# Design review: a helical minibinder against an Imm21 family immunity protein

The binder covered a surface made mostly of loops, with helix and strand residues among them, where acidic side chains lay beside aromatic and aliphatic ones. That surface belonged to an Imm21 family immunity protein from Verminephrobacter aporrectodeae, possibly to one domain of it. The 80-residue minibinder met it with two helices.

Target sequence: MNHRWINSHGGPLIFCSMQAASGWMGITGSSVKSVKTDYERACDSFSYLNVIDSNMSKILILGDEPLASTIFHTGHDFTIARWISCESLMVSDIALNDIPIGLPEIEKSVSMHIYEDESIIFDSAAVLHESEDEMRVKINPGKYEITTELFDGGHRFKFLIHRLRMK

Starting binder sequence: GSQLEAFLENKKKEFQESLDFVLKLLRRKEKKDAEEDGDDDSEEKRKKREAKFDRQLNILKKSFDERMKRAEEKLRKLFQ

Backbone model:
Amino acid sequence: MNHRWINSHGGPLIFCSMQAASGWMGITGSSVKSVKTDYERACDSFSYLNVIDSNMSKILILGDEPLASTIFHTGHDFTIARWISCESLMVSDIALNDIPIGLPEIEKSVSMHIYEDESIIFDSAAVLHESEDEMRVKINPGKYEITTELFDGGHRFKFLIHRLRMK
Amino acid sequence: GSQLEAFLENKKKEFQESLDFVLKLLRRKEKKDAEEDGDDDSEEKRKKREAKFDRQLNILKKSFDERMKRAEEKLRKLFQ
């Protein structure tokens, strides 16, 4: 399977429902009653994963590092992979098609409720219609537990792996 | 080693490019706000826009410095 990578161009990438994405104001405003822009709220994340509020919904912040990211199905679950280092796209595809069970968790998991059947990854600095790079995914509504795991292939690759498991 | 430092230097460059992109978006918004004031653009309105831009710029620079420092610390830990 080949994976399409979404680059961060201005801030942390975010993952959320299409409804939440349509209301996200990026650097230009706020989707909540706040003096901070939505971008500023996203940048206040101090972990690889954080969940914040948007109008009537949740936003997953892929925080700390502006890492290129992809999302794909893994059986009945979903996986977000974040590119720390890798020799090539070919090596990344081989590695991500065979992610081991039992990878070390390097941060506490977070919980997030998804209310719609379509979600999206895009840059937190942008508004949706101005996004240059985005990925949409169909994901069943429900409550998810989301991990942060390290997939360490030594000198060949390193990825952060976020497994989205419905509860 | 020197491979880690080269990798970290490249990541700092990527962070700087990210800051430049966000600054471009912020300047575009400031310019649009000035255009919306149009012919009724008083000195009072201009000073208010400049103060808002300066505040946003300072917040952006602080946030970016903190994120870049934390990212470097975490990357060094991952390569140990």

All structures and effects on binding described here were computed, and none was measured. Each trial made one edit to the working design, meaning the best binder up to that point, and was compared with it.

## 1. K11->G

The edit K11->G, in helix 1 of the binder, was predicted to weaken binding. The lysine had only grazed target L67, W83 and I84, and glycine kept no consistent contact. So little was lost at the interface that the cost may have come from glycine's tendency to loosen a helix.

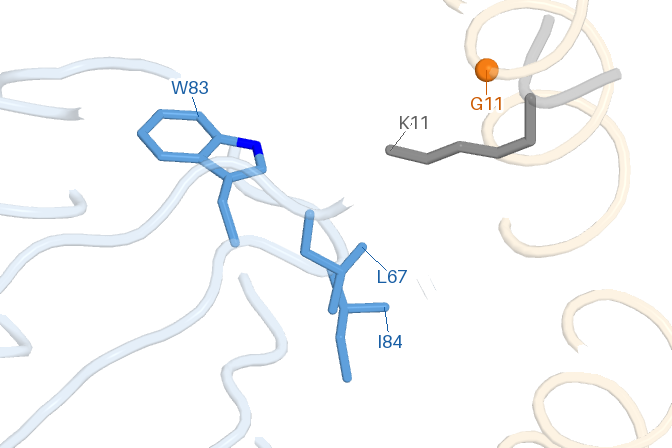
Binder edit K11->G near target L67, W83 and I84, with the old side chain in gray, the new one in orange and target residues in blue. The close-ups each come from a single predicted structure, whose polar contacts are dashed; the description keeps to bonds found in a majority of the models.

## 2. K74->R

With K74->R in helix 2, predicted affinity stayed about level, and the lysine was retained. Both residues lay against target Y48 and D64 and formed salt bridges with D64 and E107. Arginine added a hydrogen bond to the target's F46 backbone, while binder V22 and L26 lost contact with target I27. Either positive side chain seemed to suit this acidic spot.

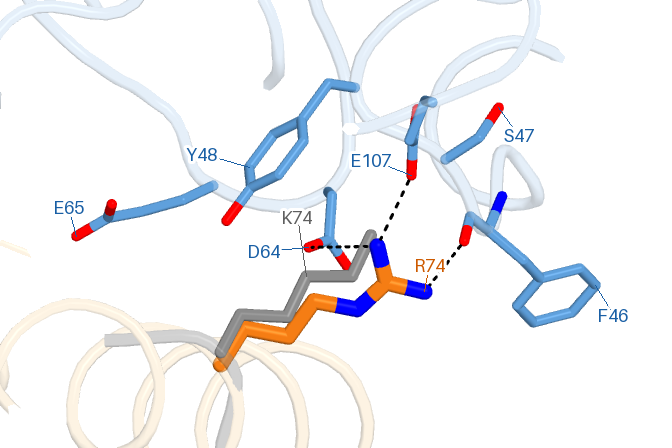
Binder edit K74->R with target F46, Y48, D64 and E107.

## 3. F7->R

F7->R, in helix 1, came out behind in the prediction. The phenylalanine had rested on target I84, whereas the arginine variant could not be placed with confidence. A charged group was probably a poor partner for isoleucine, though the uncertain structure left that explanation open.

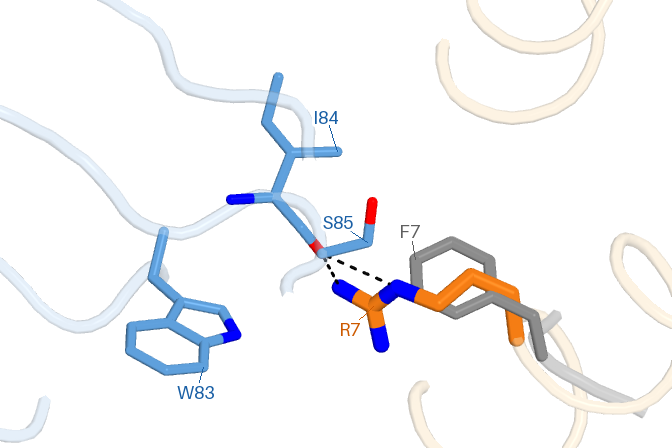
Binder edit F7->R beside target W83, I84 and S85.

## 4. K29->Y

K29->Y, in helix 1, made no real difference to predicted binding and was not adopted. Lysine had touched target T28. Tyrosine also reached target I27, V127 and E130 and hydrogen-bonded to the V127 backbone, while binder K32 gained a salt bridge with target E130. The contacts did not explain why this broader footprint brought no benefit.

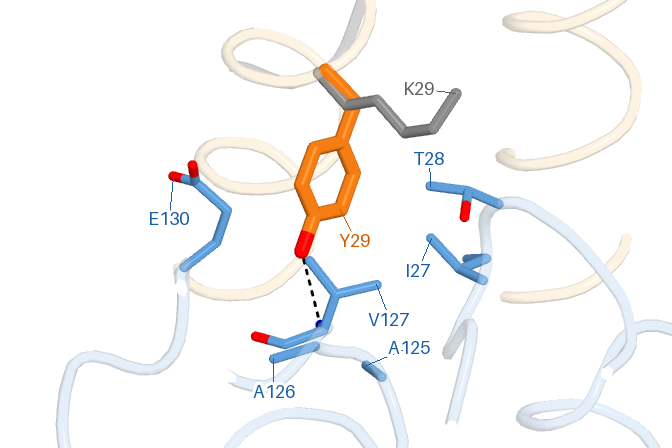
Binder edit K29->Y with target I27, T28, V127 and E130, the old binder overlaid on the new pose.

## 5. L75->K

Predicted affinity fell with L75->K in helix 2. Leucine had leaned against target E65, and lysine formed a salt bridge with that residue and touched target I84. Other contacts appeared too, but binder F15 left target P66, binder V22 left target I27, and binder R67 lost its hydrogen bond to target Y39. The new charge pair apparently did not repay the disturbed packing.

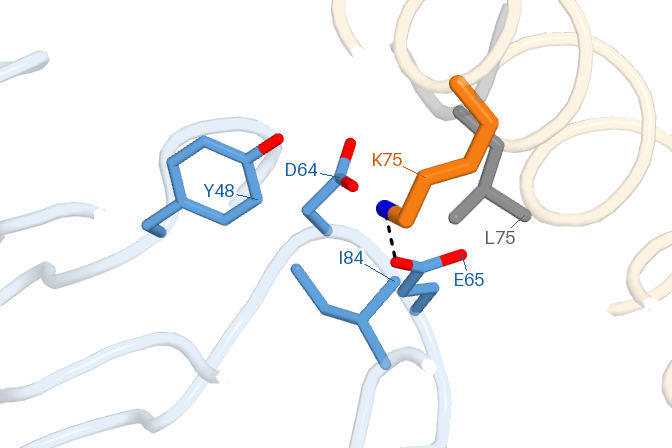
Binder edit L75->K beside target E65 and I84.

## 6. F79->E

F79->E, at the end of helix 2, was predicted to weaken binding greatly. The aromatic ring had lain against target K158. Glutamate might have paired with that lysine, but the variant yielded no reliable binding arrangement. The ring's broad nonpolar face was probably worth more here than an opposite charge.

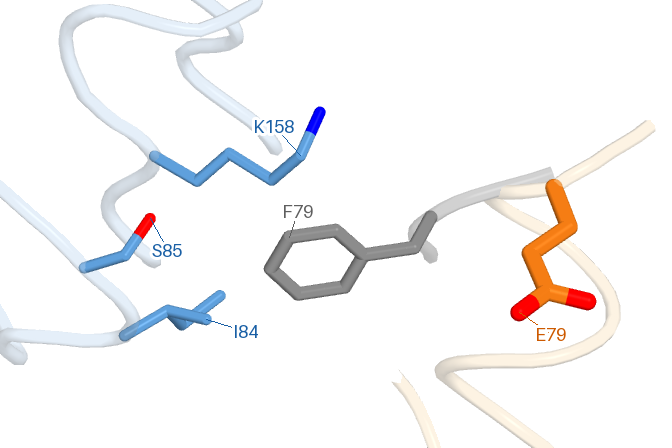
Binder edit F79->E near target I84, S85 and K158, the variant overlaid on the earlier design's pose.

## 7. L60->A

The helix 2 edit L60->A came out roughly even in the prediction, so leucine stayed. Alanine still touched target Y39, as leucine had. A methyl group seemed enough to maintain this contact, suggesting that the rest of the leucine contributed little.

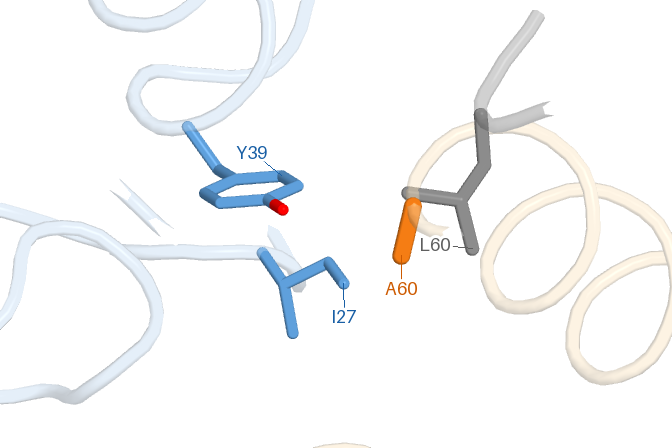
Binder edit L60->A with target I27 and Y39.

## 8. F21->Y

Predicted affinity rose sharply with F21->Y in helix 1, and this variant became the working design. Phenylalanine had contacted target H9, while tyrosine covered both H9 and G10. Binder F15 also gained contact with target E65, and binder V22 lost target I27.

The ring may have settled more fully against the loop, where glycine leaves the backbone exposed. No hydrogen bond was seen for the added hydroxyl, so the contacts only partly explained the size of the gain.

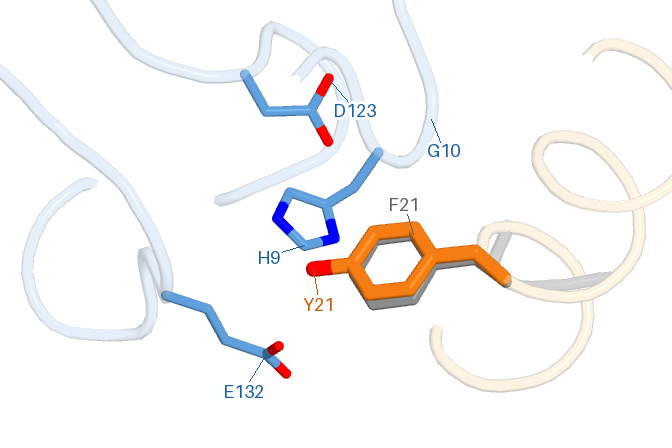
Binder edit F21->Y with target H9, G10, D123 and E132.

## 9. L25->A

L25->A, in helix 1, came out far behind in the prediction. Leucine had spanned target I27 and A125, but alanine merely brushed I27. Although a few contacts formed elsewhere, binder F7, F15 and Y21 lost target I84, E65 and G10, respectively. Shortening the side chain probably emptied a hydrophobic site that helped seat the whole helix.

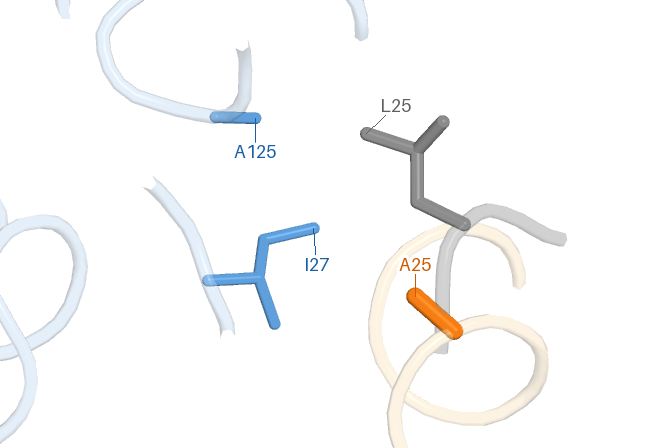
Binder edit L25->A beside target I27 and A125.

## 10. L78->Y

L78->Y, in helix 2, brought a steep fall in predicted affinity. Leucine had sat against target L150, whereas tyrosine found no lasting partner and the binder shifted position. Binder L25 picked up target A126, but binder F7 lost target I84 and binder F15 lost target E65 and P66. The larger, more polar ring apparently did not fit where leucine had.

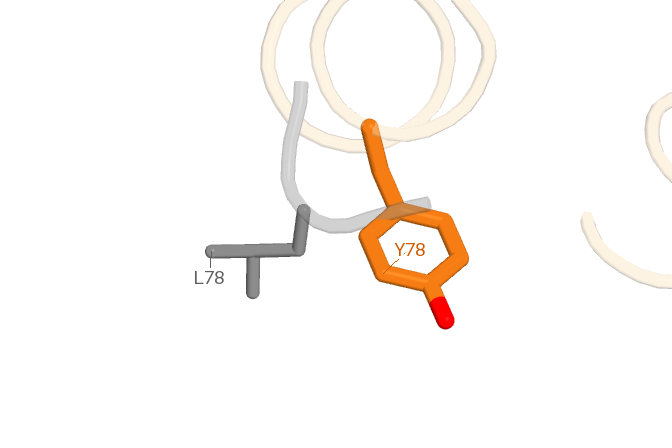
Binder edit L78->Y, with the old binder overlaid on the new pose and no target residue near enough to be drawn.

## 11. F15->L

The helix 1 edit F15->L was predicted to weaken binding. In the working design, phenylalanine lay across target E65 and P66, and leucine kept only P66. Aromatic rings often stack well on proline, and the smaller, branched side chain probably covered this loop less well.

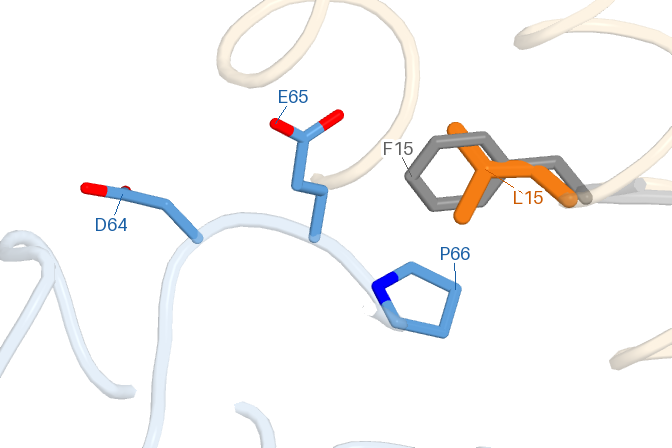
Binder edit F15->L with target D64, E65 and P66.

## 12. K11->L

Predicted affinity fell with K11->L in helix 1. Lysine's faint contacts with target L67, W83 and I84 gave way to a faint one with target P66. Binder I59 lost target E40, binder F79 lost target I84, and binder R67 lost its hydrogen bond to target Y39.

Since leucine favors helices, flexibility could not account for both substitutions at this position. Lysine's length or charge may have mattered, but its sparse contacts did not show how.

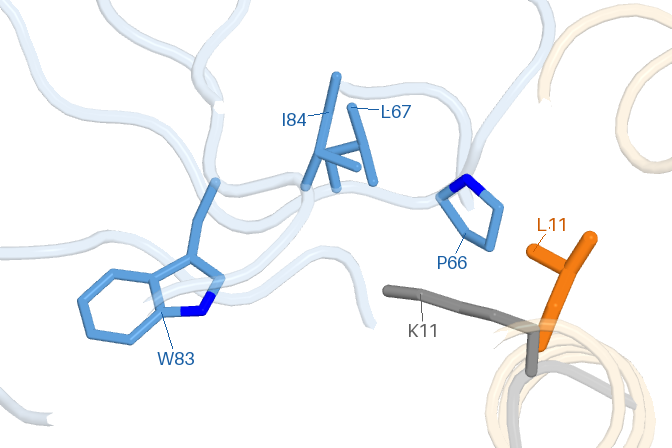
Binder edit K11->L near target P66, L67, W83 and I84.

## 13. L25->M

L25->M, in helix 1, was predicted to weaken binding substantially. Methionine kept leucine's contact with target I27 but not the one with A125, and binder I59 lost target E40. Hydrophobic character alone seemed insufficient, perhaps because an unbranched chain could not fill the space between the two target residues as leucine did.

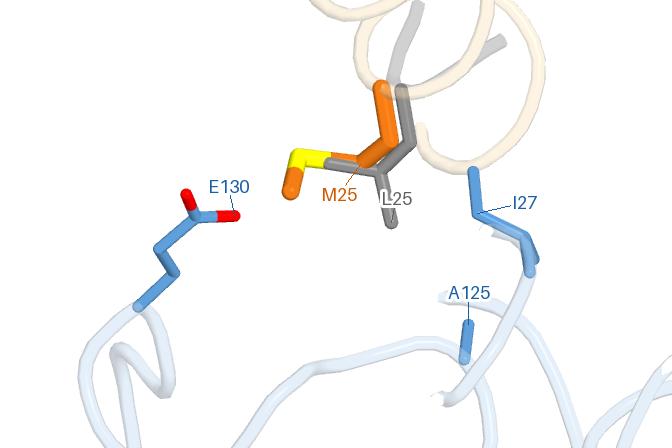
Binder edit L25->M with target I27, A125 and E130.

## 14. Y21->K

With Y21->K in helix 1, the binder came out far behind in the prediction. Lysine touched target H9 but gave up tyrosine's contact with G10. Binder R67 gained a hydrogen bond to the target's G10 backbone, yet binder F15, L25 and F79 lost target E65, A125 and I84, respectively. A flexible, charged chain was evidently a poor substitute for a flat ring on this loop.

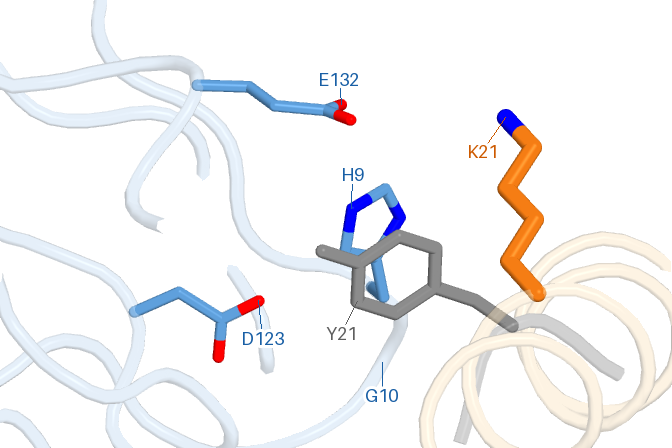
Binder edit Y21->K with target H9, G10, D123 and E132.

## 15. F15->Y

F15->Y, in helix 1, came out behind in the prediction. Like leucine before it, tyrosine held target P66 and lost E65, although binder V22 regained target I27. An aromatic ring was therefore not sufficient. The site seemed to prefer phenylalanine's particular shape, and the hydroxyl that helped at binder position 21 did not help here.

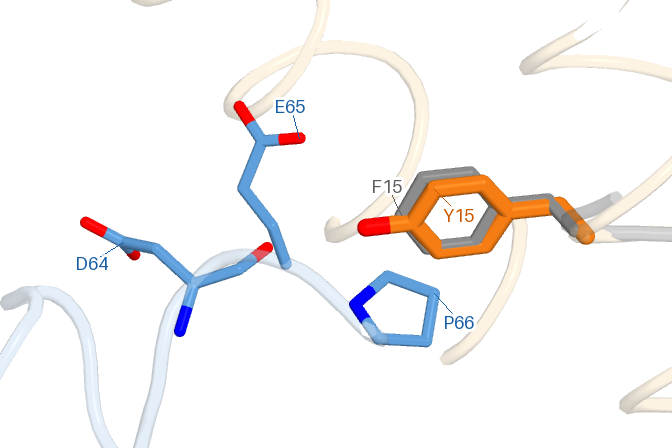
Binder edit F15->Y with target D64, E65 and P66.

## 16. L25->V

Predicted affinity fell heavily with L25->V in helix 1. Valine reached only target I27, where leucine had also reached A125. Binder Y21 and V22 both lost target G10, among other rearrangements. Alanine, methionine and valine had each missed target A125, suggesting that leucine's combination of length and branching was what bridged the site.

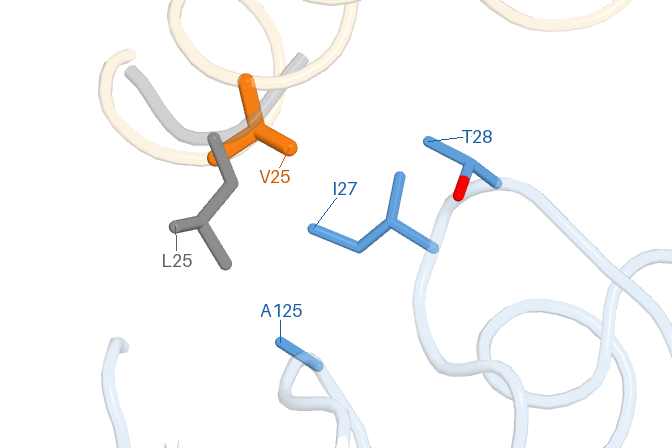
Binder edit L25->V with target I27, T28 and A125.

## 17. R67->K

R67->K, in helix 2, was predicted to weaken binding severely. Arginine had hydrogen-bonded to the target's G11 backbone and to Y39 while resting against C43. Lysine made only glancing contact with those residues and with target G10 and P12. Binder F15 also lost target E65, and binder I59 lost target E40. Because the charge was conserved, the loss pointed to arginine's reach and its ability to donate hydrogen bonds in several directions.

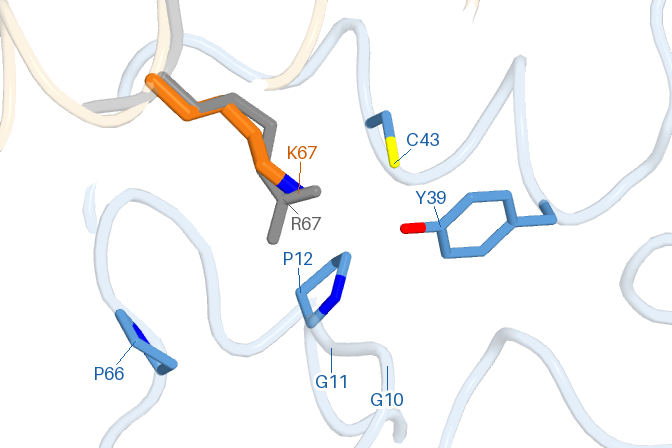
Binder edit R67->K with target G10, G11, P12, Y39 and C43.

## 18. S63->I

S63->I, in helix 2, was predicted to strengthen binding and was carried forward. Serine had only skimmed target C43, whereas isoleucine fitted against both C43 and E40. The larger nonpolar side chain probably filled a gap along the target helix, meeting the cysteine and the carbon portion of the glutamate.

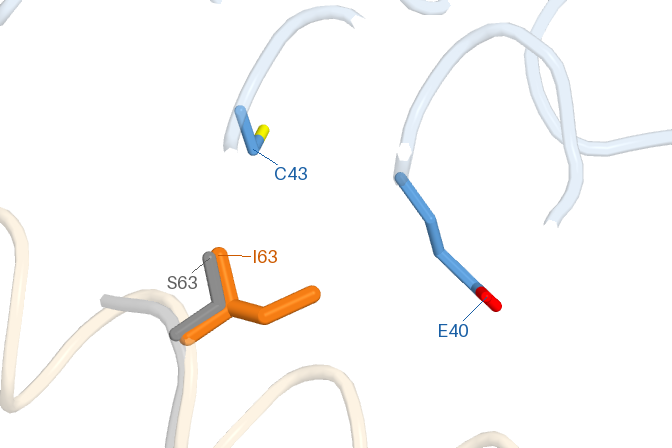
Binder edit S63->I beside target E40 and C43.

## The final design

The best design overall carried F21->Y and S63->I. It came out far ahead of the starting binder in the prediction, and its interface was modelled with confidence.

Final binder sequence: GSQLEAFLENKKKEFQESLDYVLKLLRRKEKKDAEEDGDDDSEEKRKKREAKFDRQLNILKKIFDERMKRAEEKLRKLFQ

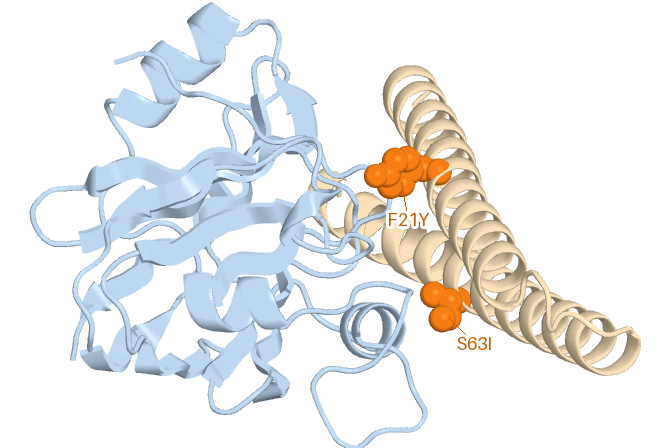
The whole final complex, with the target in pale blue, the binder in pale orange and the side chains that differ from the start as orange spheres.

## What the predictions favored

On helix 1, the predictions favored closely fitting rings and nonpolar side chains. Binder position 21 did best with tyrosine over target H9 and G10, and position 25 with leucine between target I27 and A125. Phenylalanine was preferred at binder position 15, against target P66, and at position 7, against target I84. Binder K11 was worth keeping despite its slight contacts.

On helix 2, they favored arginine at binder position 67, bonding to target G11 and Y39, and isoleucine at position 63, against target E40 and C43. Binder position 74 accepted lysine or arginine facing target D64 and E107. The end of the helix did best with binder L75, L78 and F79, against target E65, L150 and K158, respectively. Binder positions 29 and 60 each tolerated a substitution without gain.

The predictions argued against putting charges in place of nonpolar or aromatic contacts, even beside an opposite charge on the target. They also disfavored a bulky ring at binder position 78 and seemingly conservative swaps at positions 15, 25 and 67. Both predicted gains came from extending a side chain that already touched the target, so that it also met a nearby residue.